Engineer: The target is a DUF306 domain-containing protein from Cellulosimicrobium: MLAVALLASCAGPGADAPARPGEASGPAHTTAAEPVPLPDGAVPATAGALVGRWQPETDYATDPHVVLAEDGTWTGTDGCNVADGTWRVGVEGRLVVTSGGHTEIGCEGEPVPYLLALSSRAGLDGDVLVLVDHDGVELARLERG

The starting minibinder is: MEKRFKVLEPNETEIKDYSLEEFIEFMKKFKIDKIRRYKKFLLVFITDKKTGESSFMAIRVVN

Analyst: All structures and binding changes here are computed predictions, not measurements.

Engineer: What does A58->L do in the binder's fifth strand?

Analyst: Predicted binding is stronger, and this mutant becomes the incumbent. Alanine hardly reaches L118 on the target's helix, whereas leucine rests against it, probably burying more nonpolar surface. Nearby, binder L43 gains contact with target Y114, and binder Y38 gains a hydrogen bond to the target's L139 backbone, though binder F41 leaves target L115.

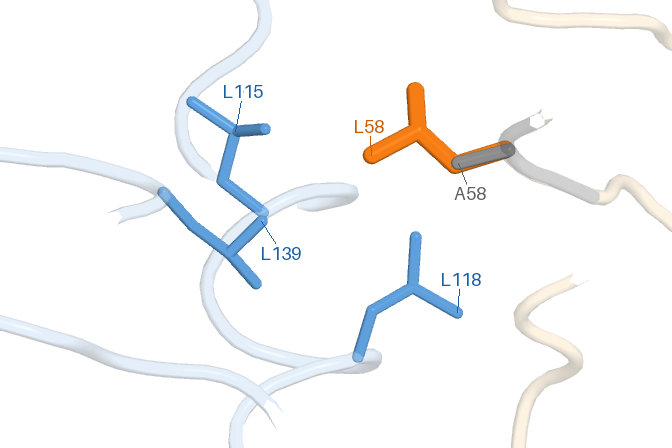
A58->L near target L115, L118 and L139, with the old side chain gray, the new one orange and target residues blue. Here and below, any dashes link polar atoms that lie close in one sampled model; the text goes by what most predictions agree on, which may be fewer bonds.

Engineer: How about I15->Q, in a binder loop?

Analyst: Predicted affinity decreases, so I15 stays. Isoleucine lies across target D133, H134 and D135, while glutamine keeps only H134. Even polar residues offer carbon surfaces, and the branched hydrophobic side chain may cover them better.

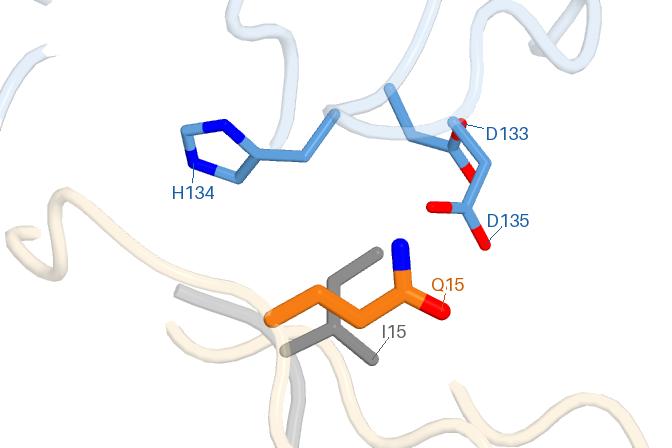
I15->Q beside target D133, H134 and D135.

Engineer: And reversing a loop charge with E9->R?

Analyst: The modelled interaction is essentially unchanged, and E9 remains. Either side chain only grazes target L118, so the charge seems to have little to act on.

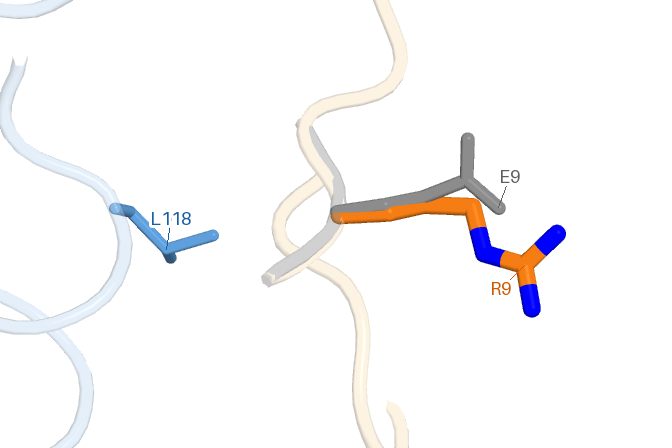
E9->R near target L118, with the old binder laid onto the new pose.

Engineer: What if E12->N in the loop comes with Y38->F in the third strand?

Analyst: Predicted binding stays about level, so neither is kept. Binder position 12 loses its backbone hydrogen bond to target H134. Phenylalanine still sits against target E110, P111 and L115, but lacks the hydroxyl for tyrosine's hydrogen bonds to E110 and the L139 backbone. Binder R36 gains contact with target C107.

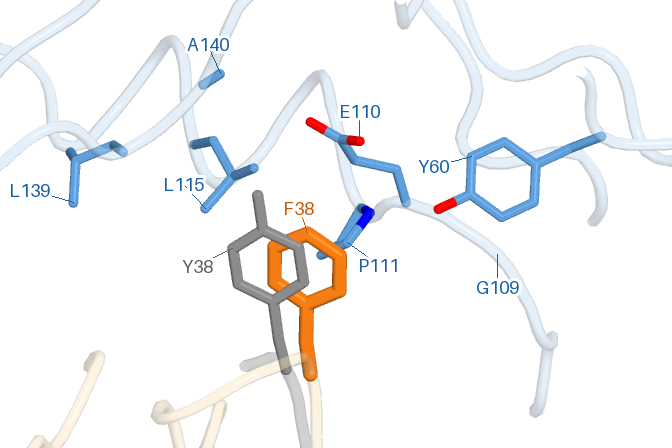
Y38->F among target E110, P111, L115 and L139.

Engineer: Suppose Y38->F comes with the loop mutations N11->R and E12->D.

Analyst: Predicted affinity increases, and all three enter the incumbent. Binder R11 has no steady partner, D12 keeps the backbone hydrogen bond to target H134, and binder T13 adds its own. Binder F38 again retains the ring contacts without the hydrogen bonds. A better seated loop may explain the gain, but no single mutation can take the credit.

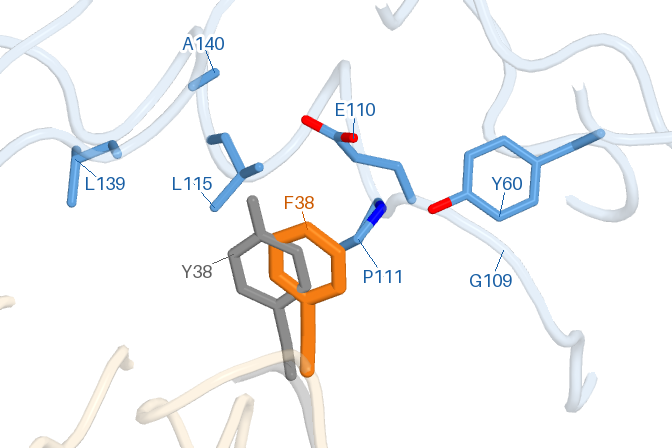
Y38->F with target E110, P111, L115 and L139 around it.

Engineer: What about R36->W in the third strand plus F45->Y in the fourth?

Analyst: The modelled interaction gets weaker, and both are dropped. Arginine's salt bridge to target D78 and its backbone hydrogen bonds give way to broad tryptophan contact, including target I105, G106 and C107. Tyrosine hydrogen-bonds to target Y114, while binder T13 loses its bond to target H134. Either mutation could be responsible.

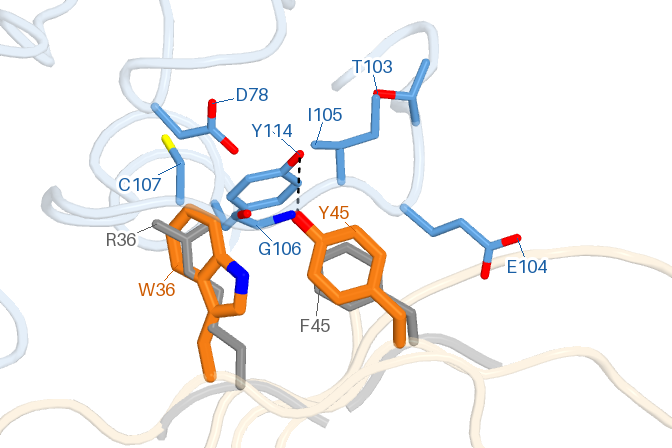
R36->W and F45->Y near target D78, I105, C107 and Y114.

Engineer: How does F38->W fare with F56->Q in the fifth strand?

Analyst: Predicted binding is far weaker, so the incumbent stands. The mutant cannot be placed reliably, leaving its contacts unknown. Binder F56 lies against target H102, Y114 and L118 in the incumbent. Glutamine may remove that aromatic cover, and tryptophan may crowd the site by target P111.

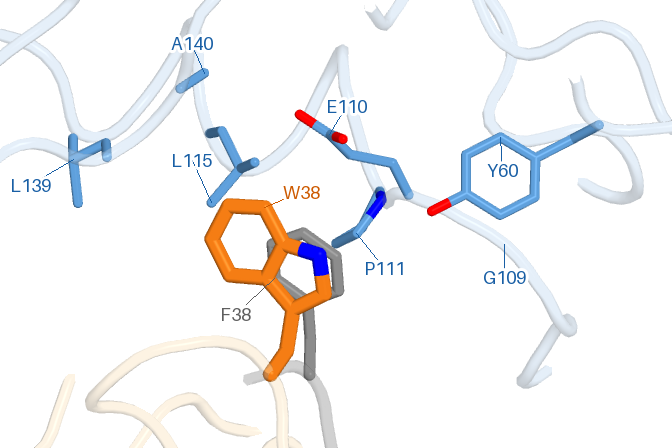
F38->W near target E110, P111 and L115.

Engineer: Take R11->H and E14->Y in the loop, together with F45->Y.

Analyst: Predicted affinity decreases sharply, with no dependable binding geometry, and none is retained. In the incumbent, R11 and E14 hardly engage the target, whereas F45 meets target H102, E104 and Y114. F45->Y now appears in two weaker mutants, which casts suspicion on it without isolating it.

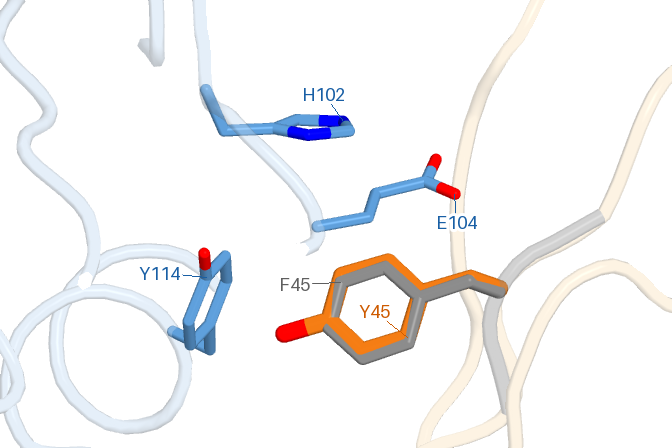
F45->Y near target H102, E104 and Y114, with the mutant laid onto the incumbent's pose.

Engineer: What does the reversal F38->Y do alone?

Analyst: It leaves predicted binding much the same, so F38 stays. The hydroxyl restores hydrogen bonds to target E110 and the L139 backbone, while the ring keeps its neighbors. Those bonds may only repay the cost of taking the hydroxyl out of water.

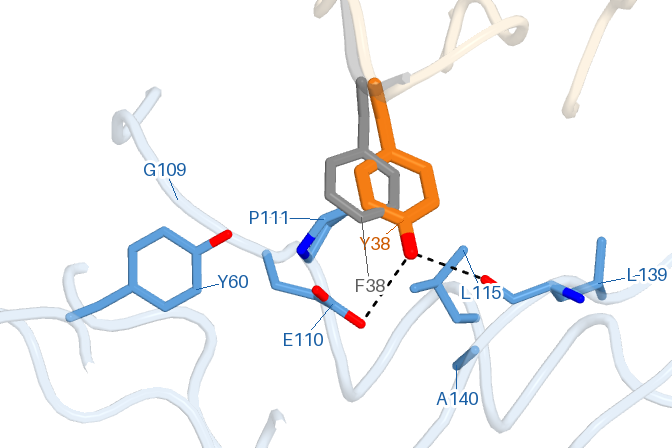
F38->Y beside target E110, P111, L115 and L139.

Engineer: And the strand mutations F38->I, F56->Y and L58->M?

Analyst: The modelled interaction gets much weaker, and the incumbent holds. No trustworthy arrangement emerges to explain it. All three original side chains touch the target's helix, at Y114, L115 or L118, so reshaping them together plausibly spoils the fit.

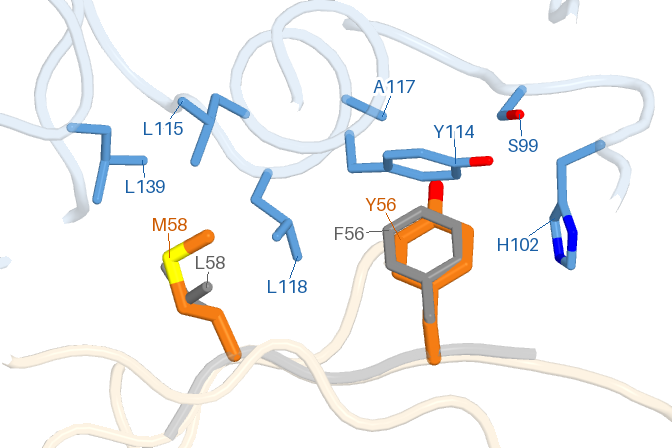
F56->Y and L58->M near target Y114 and L118, with the mutant laid onto the incumbent's pose.

Engineer: What follows from E14->H with F45->Q?

Analyst: A large decrease in predicted affinity, so neither carries forward. Binder position 14 still only brushes target H134. Glutamine leaves target H102 and Y114 and hydrogen-bonds to the I105 backbone, and binder R36 loses its salt bridge to target D78. The new polar contact seems a poor substitute for an aromatic ring.

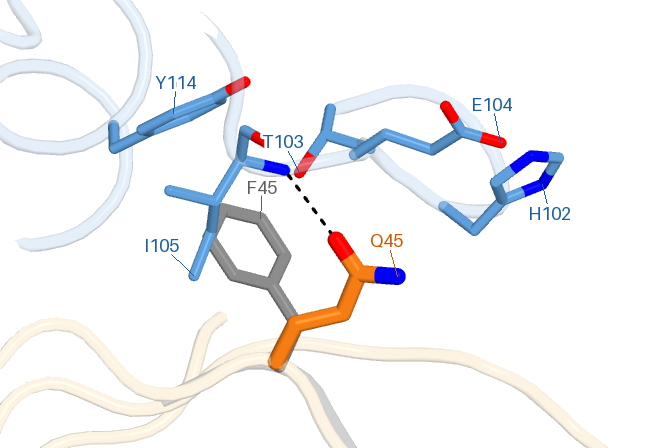
F45->Q among target H102, E104, I105 and Y114.

Engineer: How about P10->M in the loop with F45->S?

Analyst: Predicted binding is much weaker, and both are discarded. Methionine touches target A117 where proline meets L118. Serine hydrogen-bonds to the target's T103 backbone but gives up the ring's contacts, and binder L43 also loses target Y114. Uncovering Y114 is a plausible cause, although removing proline may loosen the loop too.

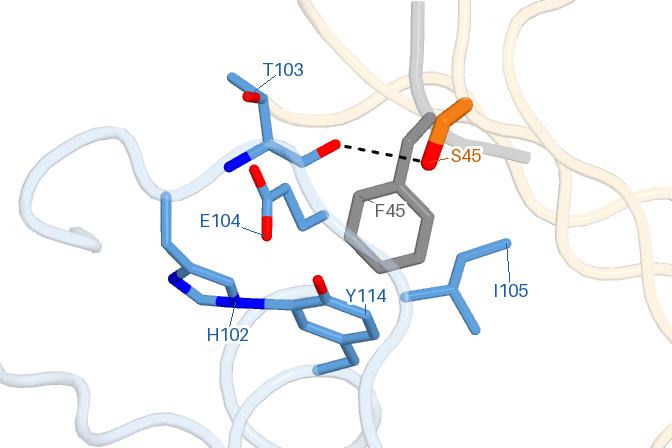
F45->S near target H102, T103 and Y114.

Engineer: What happens with F38->L and L58->W?

Analyst: The modelled interaction gets far weaker, leaving the incumbent in place. The mutant's position on the target is uncertain. Leucine may cover target P111 and L115 less well than a flat ring, or tryptophan may be too large beside target L118.

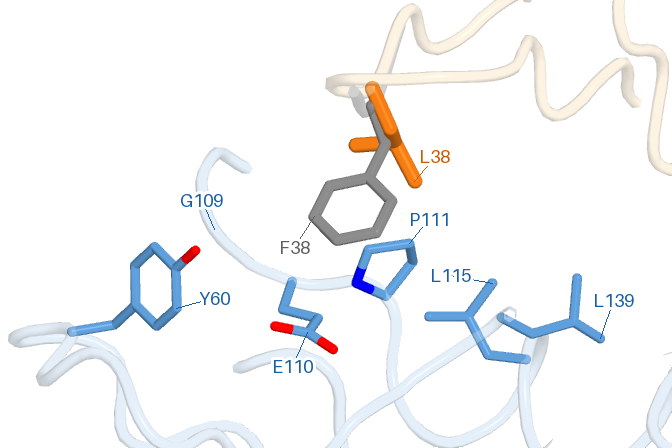
F38->L near target E110, P111 and L115, with the mutant laid onto the incumbent's pose.

Engineer: Consider E9->D and T13->G in the loop, with L43->Y in the fourth strand.

Analyst: Predicted affinity decreases greatly, and none is kept. There is no reliable complex to inspect. The incumbent's L43 nestles against target P111 and Y114, where tyrosine might not fit, and glycine could unsettle the backbone that bonds to target H134.

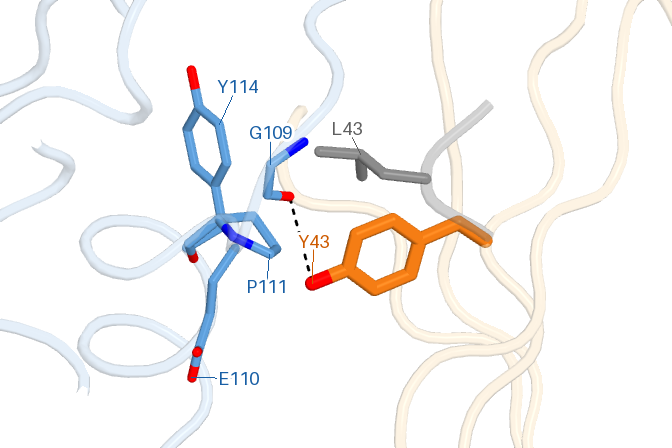
L43->Y beside target P111 and Y114.

Engineer: What does L8->N do in the first strand?

Analyst: The modelled interaction gets stronger, so N8 joins the incumbent. Asparagine keeps leucine's contact with target L118 and adds a hydrogen bond to that residue's backbone. A short amide apparently suits this spot, even though binder T13 loses its bond to target H134.

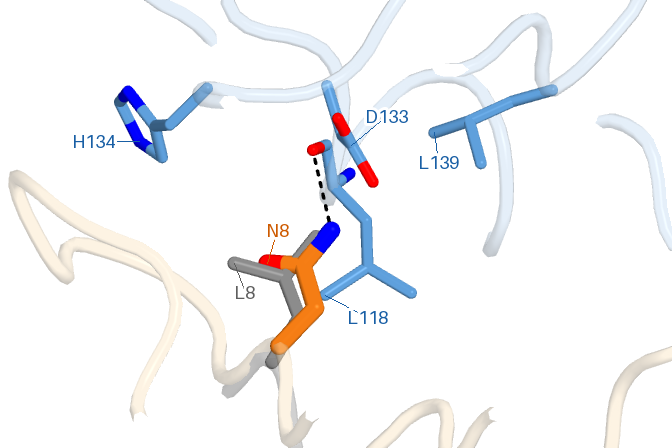
L8->N near target L118, D133 and H134.

Engineer: And D33->H, in the third strand?

Analyst: Predicted affinity holds about steady, and D33 remains. Aspartate sits close to the similarly charged target E104, which histidine only skims. Relieving that repulsion might be expected to help, but the binder also shifts, and the contacts do not explain the lack of gain.

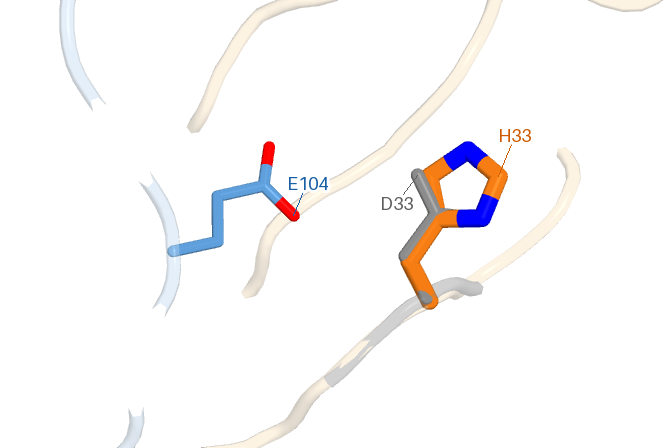
D33->H beside target E104.

Engineer: What about N8->L combined with R36->F?

Analyst: Predicted binding is weaker, so neither is adopted. Leucine forfeits the hydrogen bond to the target's L118 backbone. Phenylalanine touches target C107 in place of arginine's contacts with D78, G109 and P111. Since L8->N helps alone, its reversal probably contributes, while the share of R36->F is unclear.

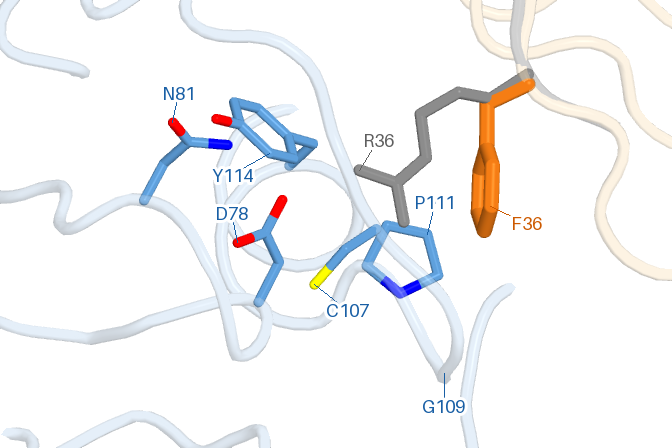
R36->F near target D78, C107, G109 and P111.

Engineer: How does R36->M fare alongside F38->Y?

Analyst: Predicted affinity increases, making this the incumbent. Methionine gives up the salt bridge to target D78 and only grazes C107, while tyrosine regains its hydrogen bonds to target E110 and the L139 backbone. F38->Y alone is neutral in an earlier background, so methionine or the combination may matter. The contacts do not settle why, but the salt bridge appears dispensable.

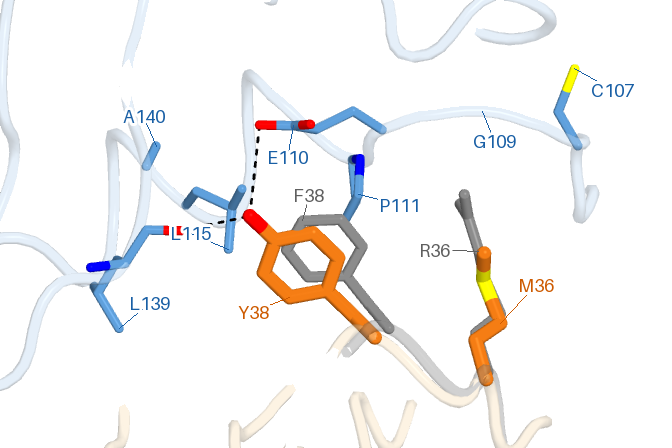
F38->Y and R36->M near target C107, E110, P111 and L139.

Engineer: And I15->M in the loop?

Analyst: The modelled interaction is about as strong as before, so I15 stays. Methionine covers target D133, H134 and D135 just as isoleucine does. Binder K6 and R60 gain salt bridges to target D135, and binder N8 a hydrogen bond to target H134, without evident benefit.

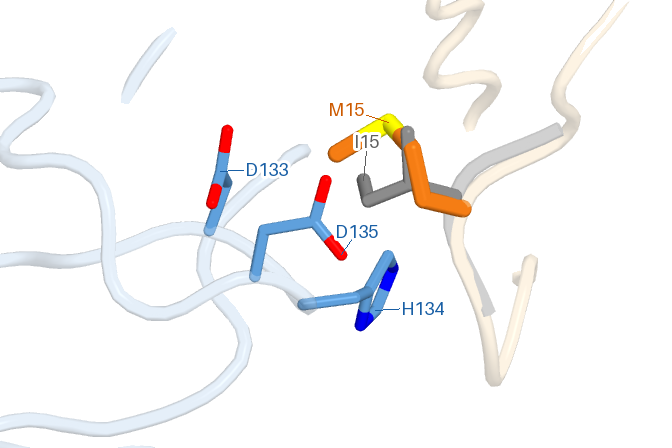
I15->M against target D133, H134 and D135.

Engineer: Which design comes out best overall?

Analyst: The one carrying L8->N, N11->R, E12->D, R36->M and A58->L, with tyrosine back at binder position 38. Its predicted binding is far stronger than the starting design's, and its interface is modelled with confidence. Its sequence is: MEKRFKVNEPRDTEIKDYSLEEFIEFMKKFKIDKIMRYKKFLLVFITDKKTGESSFMLIRVVN

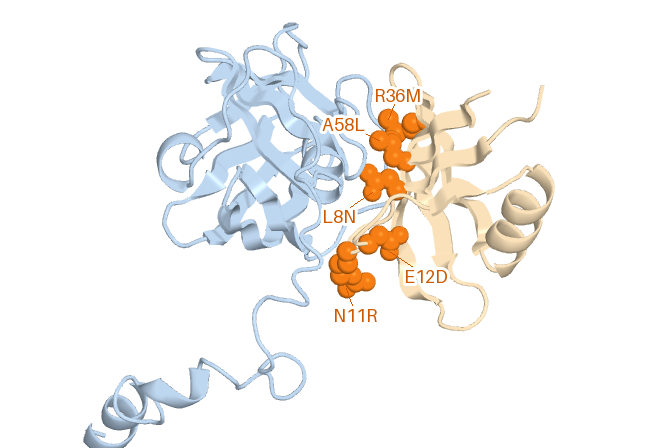
The whole final complex, with the target pale blue, the binder pale orange and side chains that differ from the start as orange spheres.

Engineer: So what does this target want from a binder?

Analyst: The predictions favor a closely fitted hydrophobic face over the target's helix and neighboring loops. That means phenylalanines at binder positions 45 and 56 against target Y114, leucine at binder 43 by target P111, and leucine at binder 58 on target L118. Binder position 38 takes tyrosine or phenylalanine, and binder F41 covers target V137 and L139.

Around that face, they favor asparagine at binder position 8, bonding to the target's L118 backbone, a backbone hydrogen bond from binder 12 to target H134, and isoleucine or methionine at binder 15. Methionine serves at binder 36, at least alongside Y38.

They disfavor glutamine at binder position 15, polar replacements for its F45 or F56, and larger rings at 38, 43 or 58. Only the first of those warnings rests on a lone mutation, so the others are less certain. Extra hydrogen bonds and salt bridges do not reliably increase predicted affinity, least of all when nonpolar contact is given up for them.